Mutating a minibinder against a MerR family regulator

The target, a MerR family transcriptional regulator from Gammaproteobacteria: MYTIGKLAEQASINVETVRYYERRGLIEKPEKPHLGYRLYPLATLNRIKFIKRSQDLGFTLEEISNLLSLNDTPCIEGKRNANHTFQS

The starting binder, a helical protein of 94 residues: MSALEFYKELKKEGYSEEEIKKEFREIIGENLKKAGLSEKMRKELLEELEKLEGIFFLIAVIYMLKGLKKDKEASAEEKFNLLMDKLKVVREMQ

Modelled complex:
């Protein structure tokens, strides 16, 4: 478990960037305990590292947000094959 | 439709990960052919791409398509080397 300062240190970013990722919905903000600081799990550290490395490859935060949303479990509407065309 | 939007549509329609990868391999293969890469070069790139899974596969697809657009003046060998290097970078992220 990590405080926000430790999380930023381990990810080699500043705390402002962690808070920005929270505001953008890229990482979840944990519940504040009755006493002490918010604590972030290892999964959040790994997610931040993924976001940072993807930015280094030139991906925008919007693109990264869309990539992360792919882990949603969609409800399948229509059971027929649809005509799909990818244009590049 | 972007590659990301196409991926989402296929997932929504119930395509398996393997079926989605097949669709993108065909798309990438056609784009590599248009860019002048030989059959051997295309095969090697597609083999490296196949080693990626999930969102890393999709990242690689997007990165390759962007690279092919920006390097219009590069030779086929230069394009091949650049794309192989990028695929290896994405594999290291995995």
């Amino acid at each position: 478990m990590y405080t926000i300062g430790k999380l930023a240190e381990q990810a080699s970013i500043n705390v402002e960037t962690v808070r920005y990722y929270e505001r953008r919905g890229l990482i979840e903000k944990p519940e504040k305990p009755h006493l002490g600081y918010r604590l972030y799990p290892l999964a959040t550290l790994n997610r931040i590292k993924f976001i940072k490395r993807s930015q280094d490859l030139g991906f925008t935060l919007e693109e990264i947000s869309n990539l992360l949303s792919l882990n949603d479990t969609p409800c399948i509407e229509g059971k027929r094959n649809a005509n799909h065309t990818f244009q590049s | 439709m972007s590659a990301l939007e196409f991926y989402k549509e296929l997932k929504k329609e119930g395509y398996s990960e393997e079926e989605i990868k097949k669709e993108f391999r065909e798309i990438i293969g056609e784009n590599l052919k248009k860019a002048g890469l030989s059959e051997k070069m295309r095969k090697e790139l597609l083999e490296e791409l196949e080693k990626l899974e999930g969102i890393f596969f999709l990242i690689a697809v997007i990165y390759m398509l962007k690279g092919l657009k920006k390097d219009k003046e590069a030779s086929a060998e230069e394009k091949f080397n650049l794309l192989m290097d990028k695929l290896k970078v994405v594999r290291e992220m995995q």

The site on the target is largely hydrophobic. Helices supply Phe50, Leu57, Leu67 and Leu70, a loop adds Phe59, and the polar Arg53, Glu63, Asn66 and Asn71 lie alongside. The binder meets this surface mainly with its first, fourth and fifth helices. All structures and changes in binding described here are predictions, and none has been measured. Every mutation is made in the binder, and each mutant is compared with the parent, the best design up to that point.

What happens when Gly67 to Tyr is made in helix 4? The mutant comes out far ahead in the prediction and becomes the parent. Neither residue touches the target steadily, although binder Tyr63 gains contact with target Phe59. Replacing a flexible glycine may steady the helix, but that is an inference.

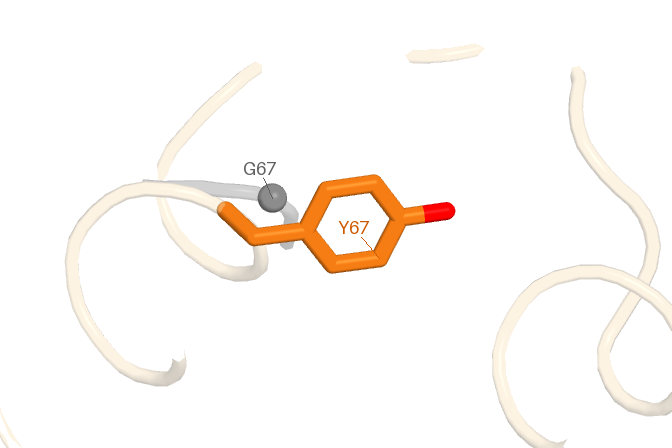
Gly67 to Tyr, with the old residue gray and the new one orange; target residues, blue in these close-ups, are too distant to be drawn here. These views use one predicted model apiece and draw its polar contacts as dashes; the text goes by what most predictions agree on, which may be fewer bonds.

How do Leu4 to Phe and Ile59 to Val fare together? They are predicted to stabilize the complex, and both are kept. Position 4 still lies against target Asn66 and Leu70, and position 59 against target Phe50, Phe59 and Leu67. With the same partners, the gain may reflect a better hydrophobic fit at either position.

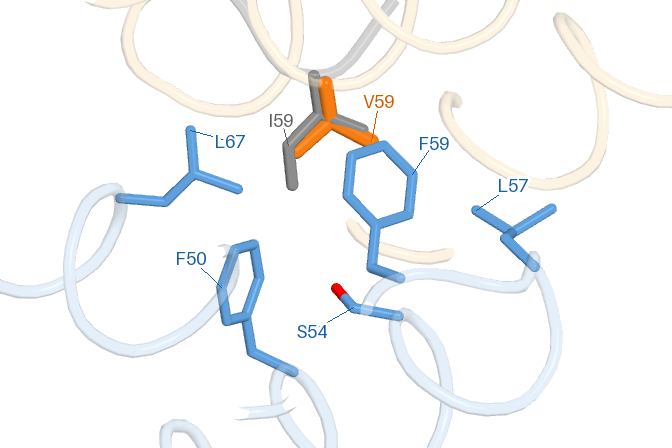
Ile59 to Val among target Phe50, Leu57, Phe59 and Leu67.

What about Tyr7 to Leu with Val90 to Ala? This mutant falls far behind in the prediction. Leu7 still meets target Leu70, while Ala90 gives up a faint touch on target Leu57. Despite new contacts elsewhere, binder Leu58 and Val59 both lose target Leu67, which suggests looser central packing.

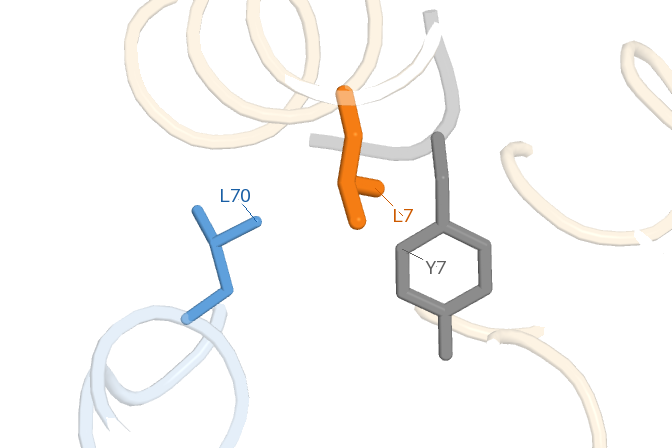
Tyr7 to Leu beside target Leu70.

What follows from Glu13 to Lys, Tyr63 to Val and Asp71 to Asn? The trio comes out ahead in the prediction and makes the new parent. Position 13 loses target His84, position 71 stays out of contact, and Val63 holds target Leu57 and Phe59 as tyrosine did. Binder Tyr67 now hydrogen-bonds to the backbone of target Leu57, while binder Ile55 gains target Leu67 and binder Lys66 gains target Phe59. The smaller valine may let its neighbors approach, though no single mutation can be credited.

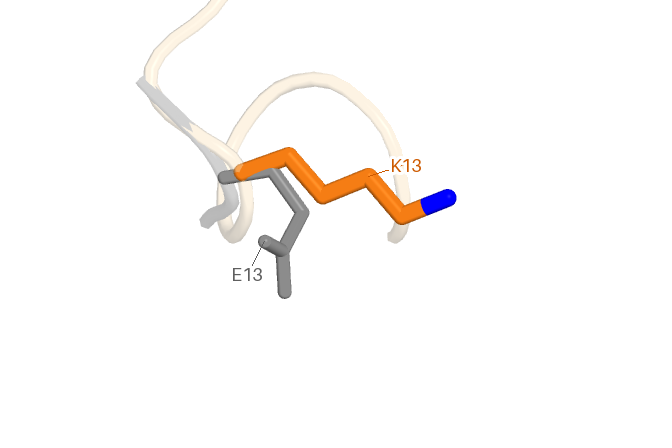
Glu13 to Lys, with the old binder laid onto the new pose and no target residue near enough to draw.

Where do Lys11 to Glu, Phe56 to Thr and Tyr67 to Val lead? They are predicted to destabilize the complex, so the parent stays. Glu11 only grazes target Leu70, Thr56 loses the ring's contact with target Phe50, and Val67 has no hydroxyl to bond with the target backbone. The binder shifts, and either loss could be responsible.

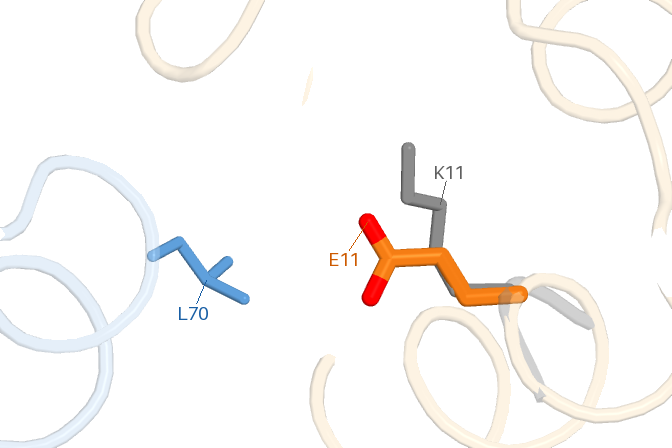
Lys11 to Glu near target Leu70.

How does Lys8 to Arg do alongside Leu58 to Glu? The pair lands far behind in the prediction. Arg8 trades a faint touch on target Leu70 for a hydrogen bond to target Ser69, but Glu58 loses target Leu67. Binder Ile55 and Val59 shed hydrophobic contacts too. A charge probably suits this greasy patch poorly.

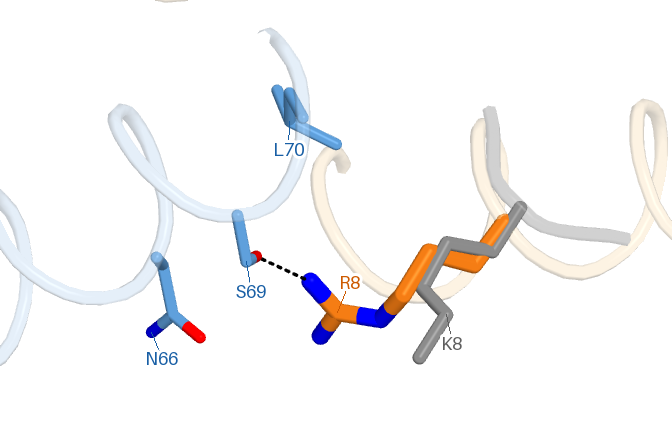
Lys8 to Arg near target Asn66, Ser69 and Leu70.

What is the effect of Tyr7 to Thr plus Tyr15 to Ile? The prediction puts the mutant behind. Thr7 still reaches target Leu70, loop position 15 touches the target in neither form, and the binder settles differently. Threonine offers less surface than a ring, but the contacts give no clear cause.

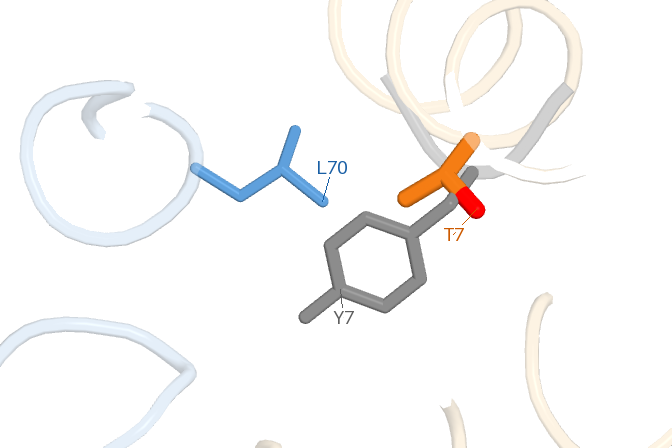
Tyr7 to Thr beside target Leu70.

What does Val63 to Trp do alone? It is predicted to destabilize the complex. Trp63 keeps target Leu57 and Phe59 and bonds to the backbone of that leucine. However, binder Tyr67 loses its own bond there, and binder Lys66 leaves target Phe59. The bulky ring seems to gain its bond at its neighbors' expense.

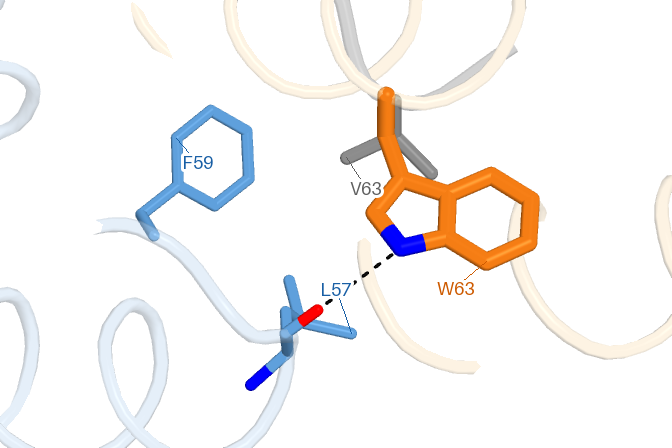
Val63 to Trp against target Leu57 and Phe59.

And Phe56 to Tyr, Val89 to Ala and Met93 to Lys? These come out far behind, with no reliable placement predicted for the binder. In the parent, the three positions cover target Phe50, Arg53 and Leu57. Added polarity and lost bulk could both hurt, and lysine might repel that arginine.

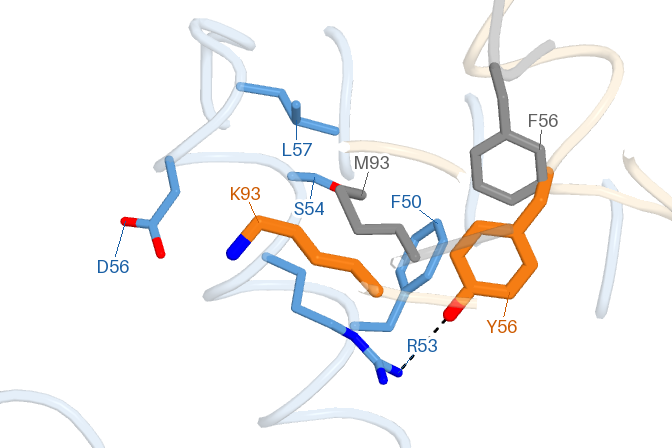
Met93 to Lys and Phe56 to Tyr near target Phe50, Arg53 and Leu57.

How does Tyr7 to Glu compare with the parent? It trails in the prediction. Glu7 lets go of target Leu70, and new contacts from binder Phe4 and Ile55 do not compensate. A carboxylate is likely a poor substitute for a ring resting on leucine.

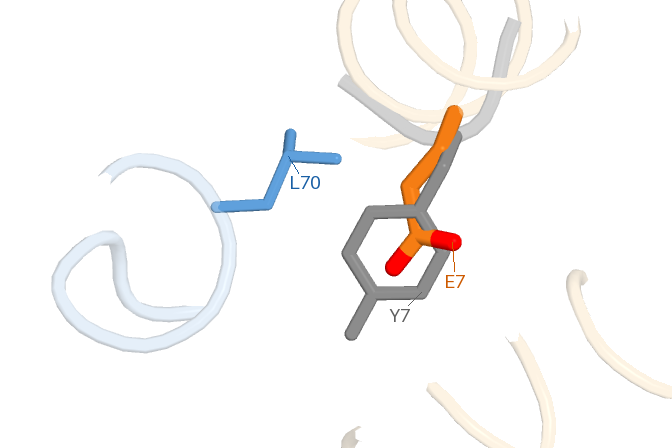
Tyr7 to Glu near target Leu70.

What comes of Ile55 to Phe? The mutation is predicted to destabilize the complex greatly. The ring keeps target Leu67 and adds target Phe50 and Asn71, yet binder Val63 loses target Leu57. Extra bulk here may pry the helix away farther along, so more local contact need not mean a better fit.

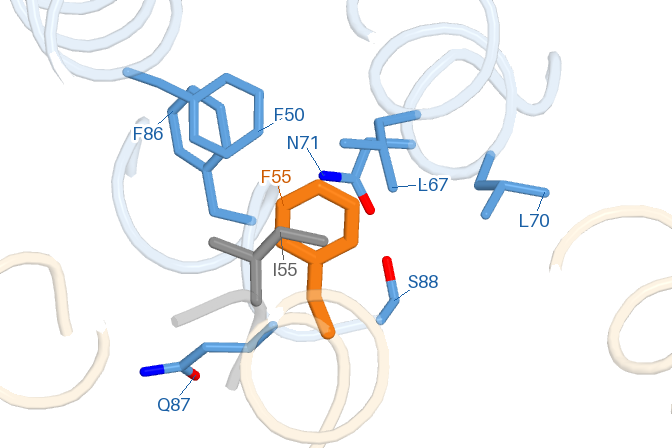
Ile55 to Phe among target Phe50, Leu67, Leu70 and Asn71.

What if Lys8 to Trp, Ile62 to Leu and Val90 to Met are combined? The mutant drops far behind in the prediction, and its position on the target is uncertain. Originally, Ile62 rests on target Phe59, while the other two only brush target Leu70 and Leu57. Crowding is possible, but the cause cannot be traced.

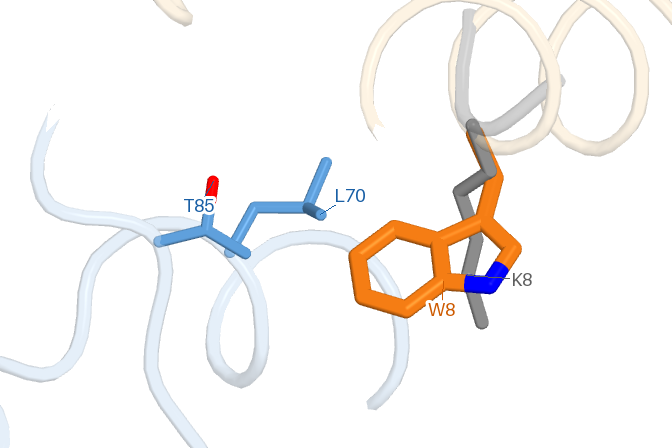
Lys8 to Trp near target Leu70 and Thr85, laid onto the parent's pose.

How do Tyr7 to Leu, Leu58 to Phe and Val63 to Phe turn out? They come out behind in the prediction. Leu7 keeps target Leu70, but Phe58 leaves target Leu67 for Leu70 and Phe86, and Phe63 loses target Leu57. The binder moves, and its Tyr67 no longer bonds to the target backbone. The new rings may be too large for the parent's arrangement.

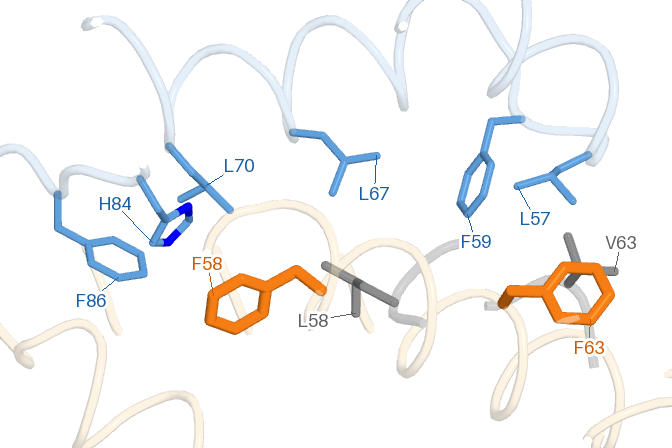
Leu58 to Phe and Val63 to Phe near target Leu57, Phe59, Leu67, Leu70 and Phe86.

What do Lys11 to Ala and Met93 to Phe bring? Together they are predicted to destabilize the complex. Position 11 remains out of contact. Phe93 keeps target Arg53 but exchanges target Phe50 for Leu57 as the binder shifts. Flexible methionine may fit this spot better than a rigid ring.

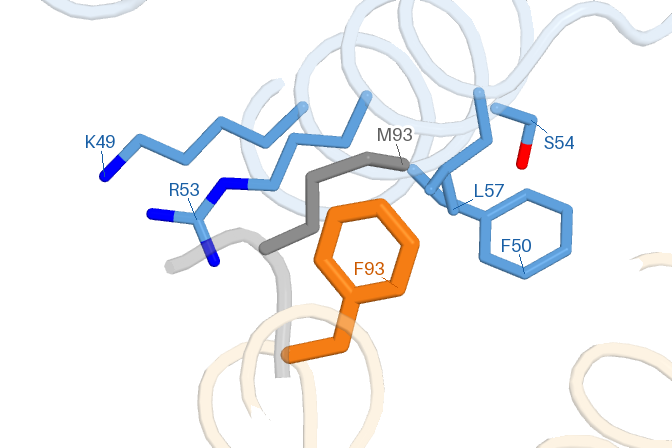
Met93 to Phe near target Phe50, Arg53 and Leu57.

What about Lys11 to Gln alone? The prediction leaves it about level with the parent, which is retained. Lysine has no steady contact, and glutamine only skims target Leu70 and Phe86 in a shifted pose. This fringe position appears to contribute little.

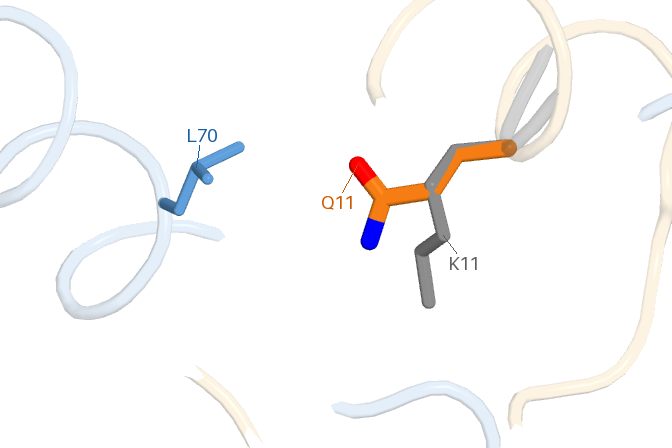
Lys11 to Gln near target Leu70.

How does Ile62 to Tyr combine with Tyr67 to Arg? A large destabilization is predicted. Tyr62 keeps target Phe59 and adds a hydrogen bond to target Glu63. Arg67, however, merely brushes target Leu57 without the backbone bond, and binder Lys66 loses target Phe59. The new polar contact apparently cannot offset the disruption.

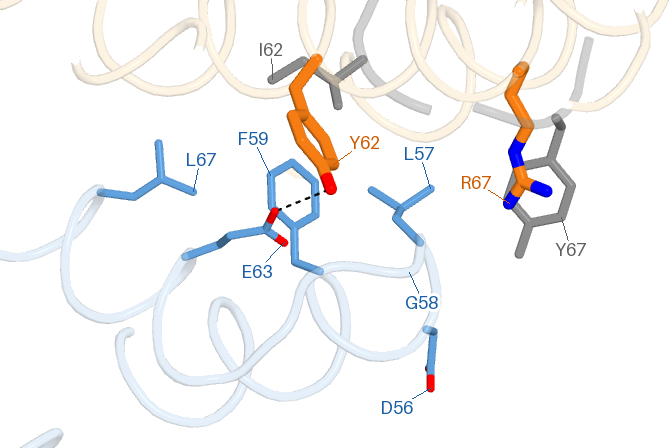
Ile62 to Tyr and Tyr67 to Arg near target Leu57, Phe59 and Glu63.

What results from Phe4 to Tyr, Ile55 to Pro and Met93 to Ile? The mutant is far behind in the prediction and finds no dependable pose. All three original residues touch the target, Phe4 and Ile55 at its Leu67 and Met93 at its Phe50 and Arg53. Proline could distort helix 4, though its effect is not isolated.

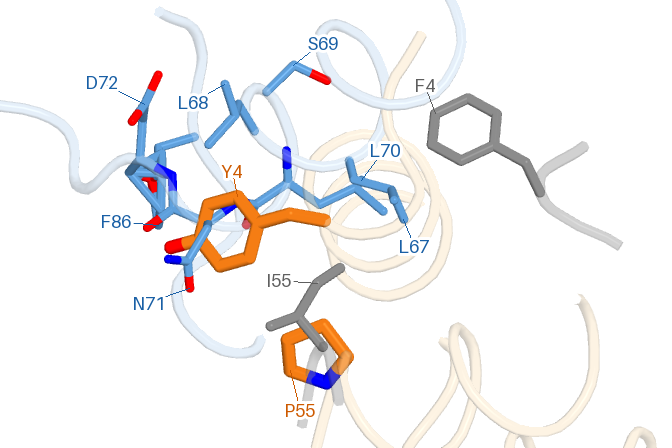
Phe4 to Tyr and Ile55 to Pro near target Leu67, Leu70 and Asn71, laid onto the parent's pose.

Where do Tyr7 to Phe, Ile55 to Thr and Glu92 to Leu leave the design? It comes out behind in the prediction. Phe7 retains target Leu70, and position 92 still only grazes target Arg53. Thr55 swaps packing on target Leu67 for a hydrogen bond to target Asn71, plausibly a poor trade.

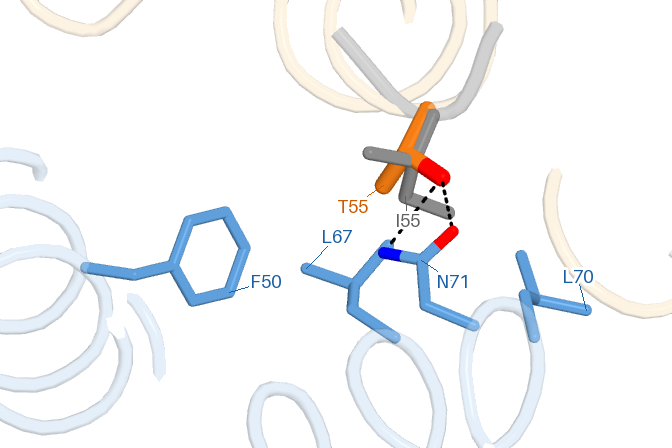
Ile55 to Thr near target Phe50, Leu67, Leu70 and Asn71.

The best design overall carries Leu4 to Phe, Glu13 to Lys, Ile59 to Val, Tyr63 to Val, Gly67 to Tyr and Asp71 to Asn. It is far ahead of the start in the prediction, with a confidently modelled interface.

Its sequence is: MSAFEFYKELKKKGYSEEEIKKEFREIIGENLKKAGLSEKMRKELLEELEKLEGIFFLVAVIVMLKYLKKNKEASAEEKFNLLMDKLKVVREMQ

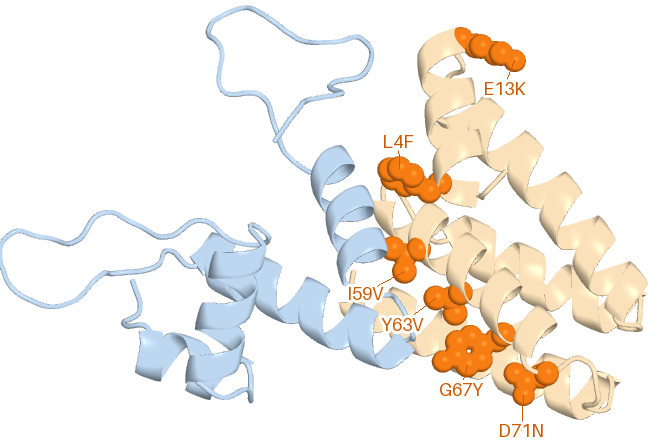
The final complex, with the target pale blue, the binder pale orange and the changed side chains as orange spheres.

For this target, the predictions favor a well-fitted hydrophobic face on helix 4. Moderate aliphatic side chains at binder positions 55, 58, 59, 62 and 63 cover target Phe50, Leu57, Phe59 and Leu67, and binder Phe56 adds a ring against target Phe50. On either side, binder Phe4 and Tyr7 rest on target Leu70, binder Val89 meets target Leu57, and binder Met93 reaches target Phe50 and Arg53. Two polar links complete the interface: a salt bridge from binder Lys66 to target Glu63, and the bond from binder Tyr67 to the backbone of target Leu57.

The predictions argue most directly against phenylalanine at binder position 55, tryptophan at 63 and glutamate at 7, each tested alone. Combined mutants also suggest avoiding charge at 58, proline in helix 4, and new hydrogen bonds that come at the cost of existing packing.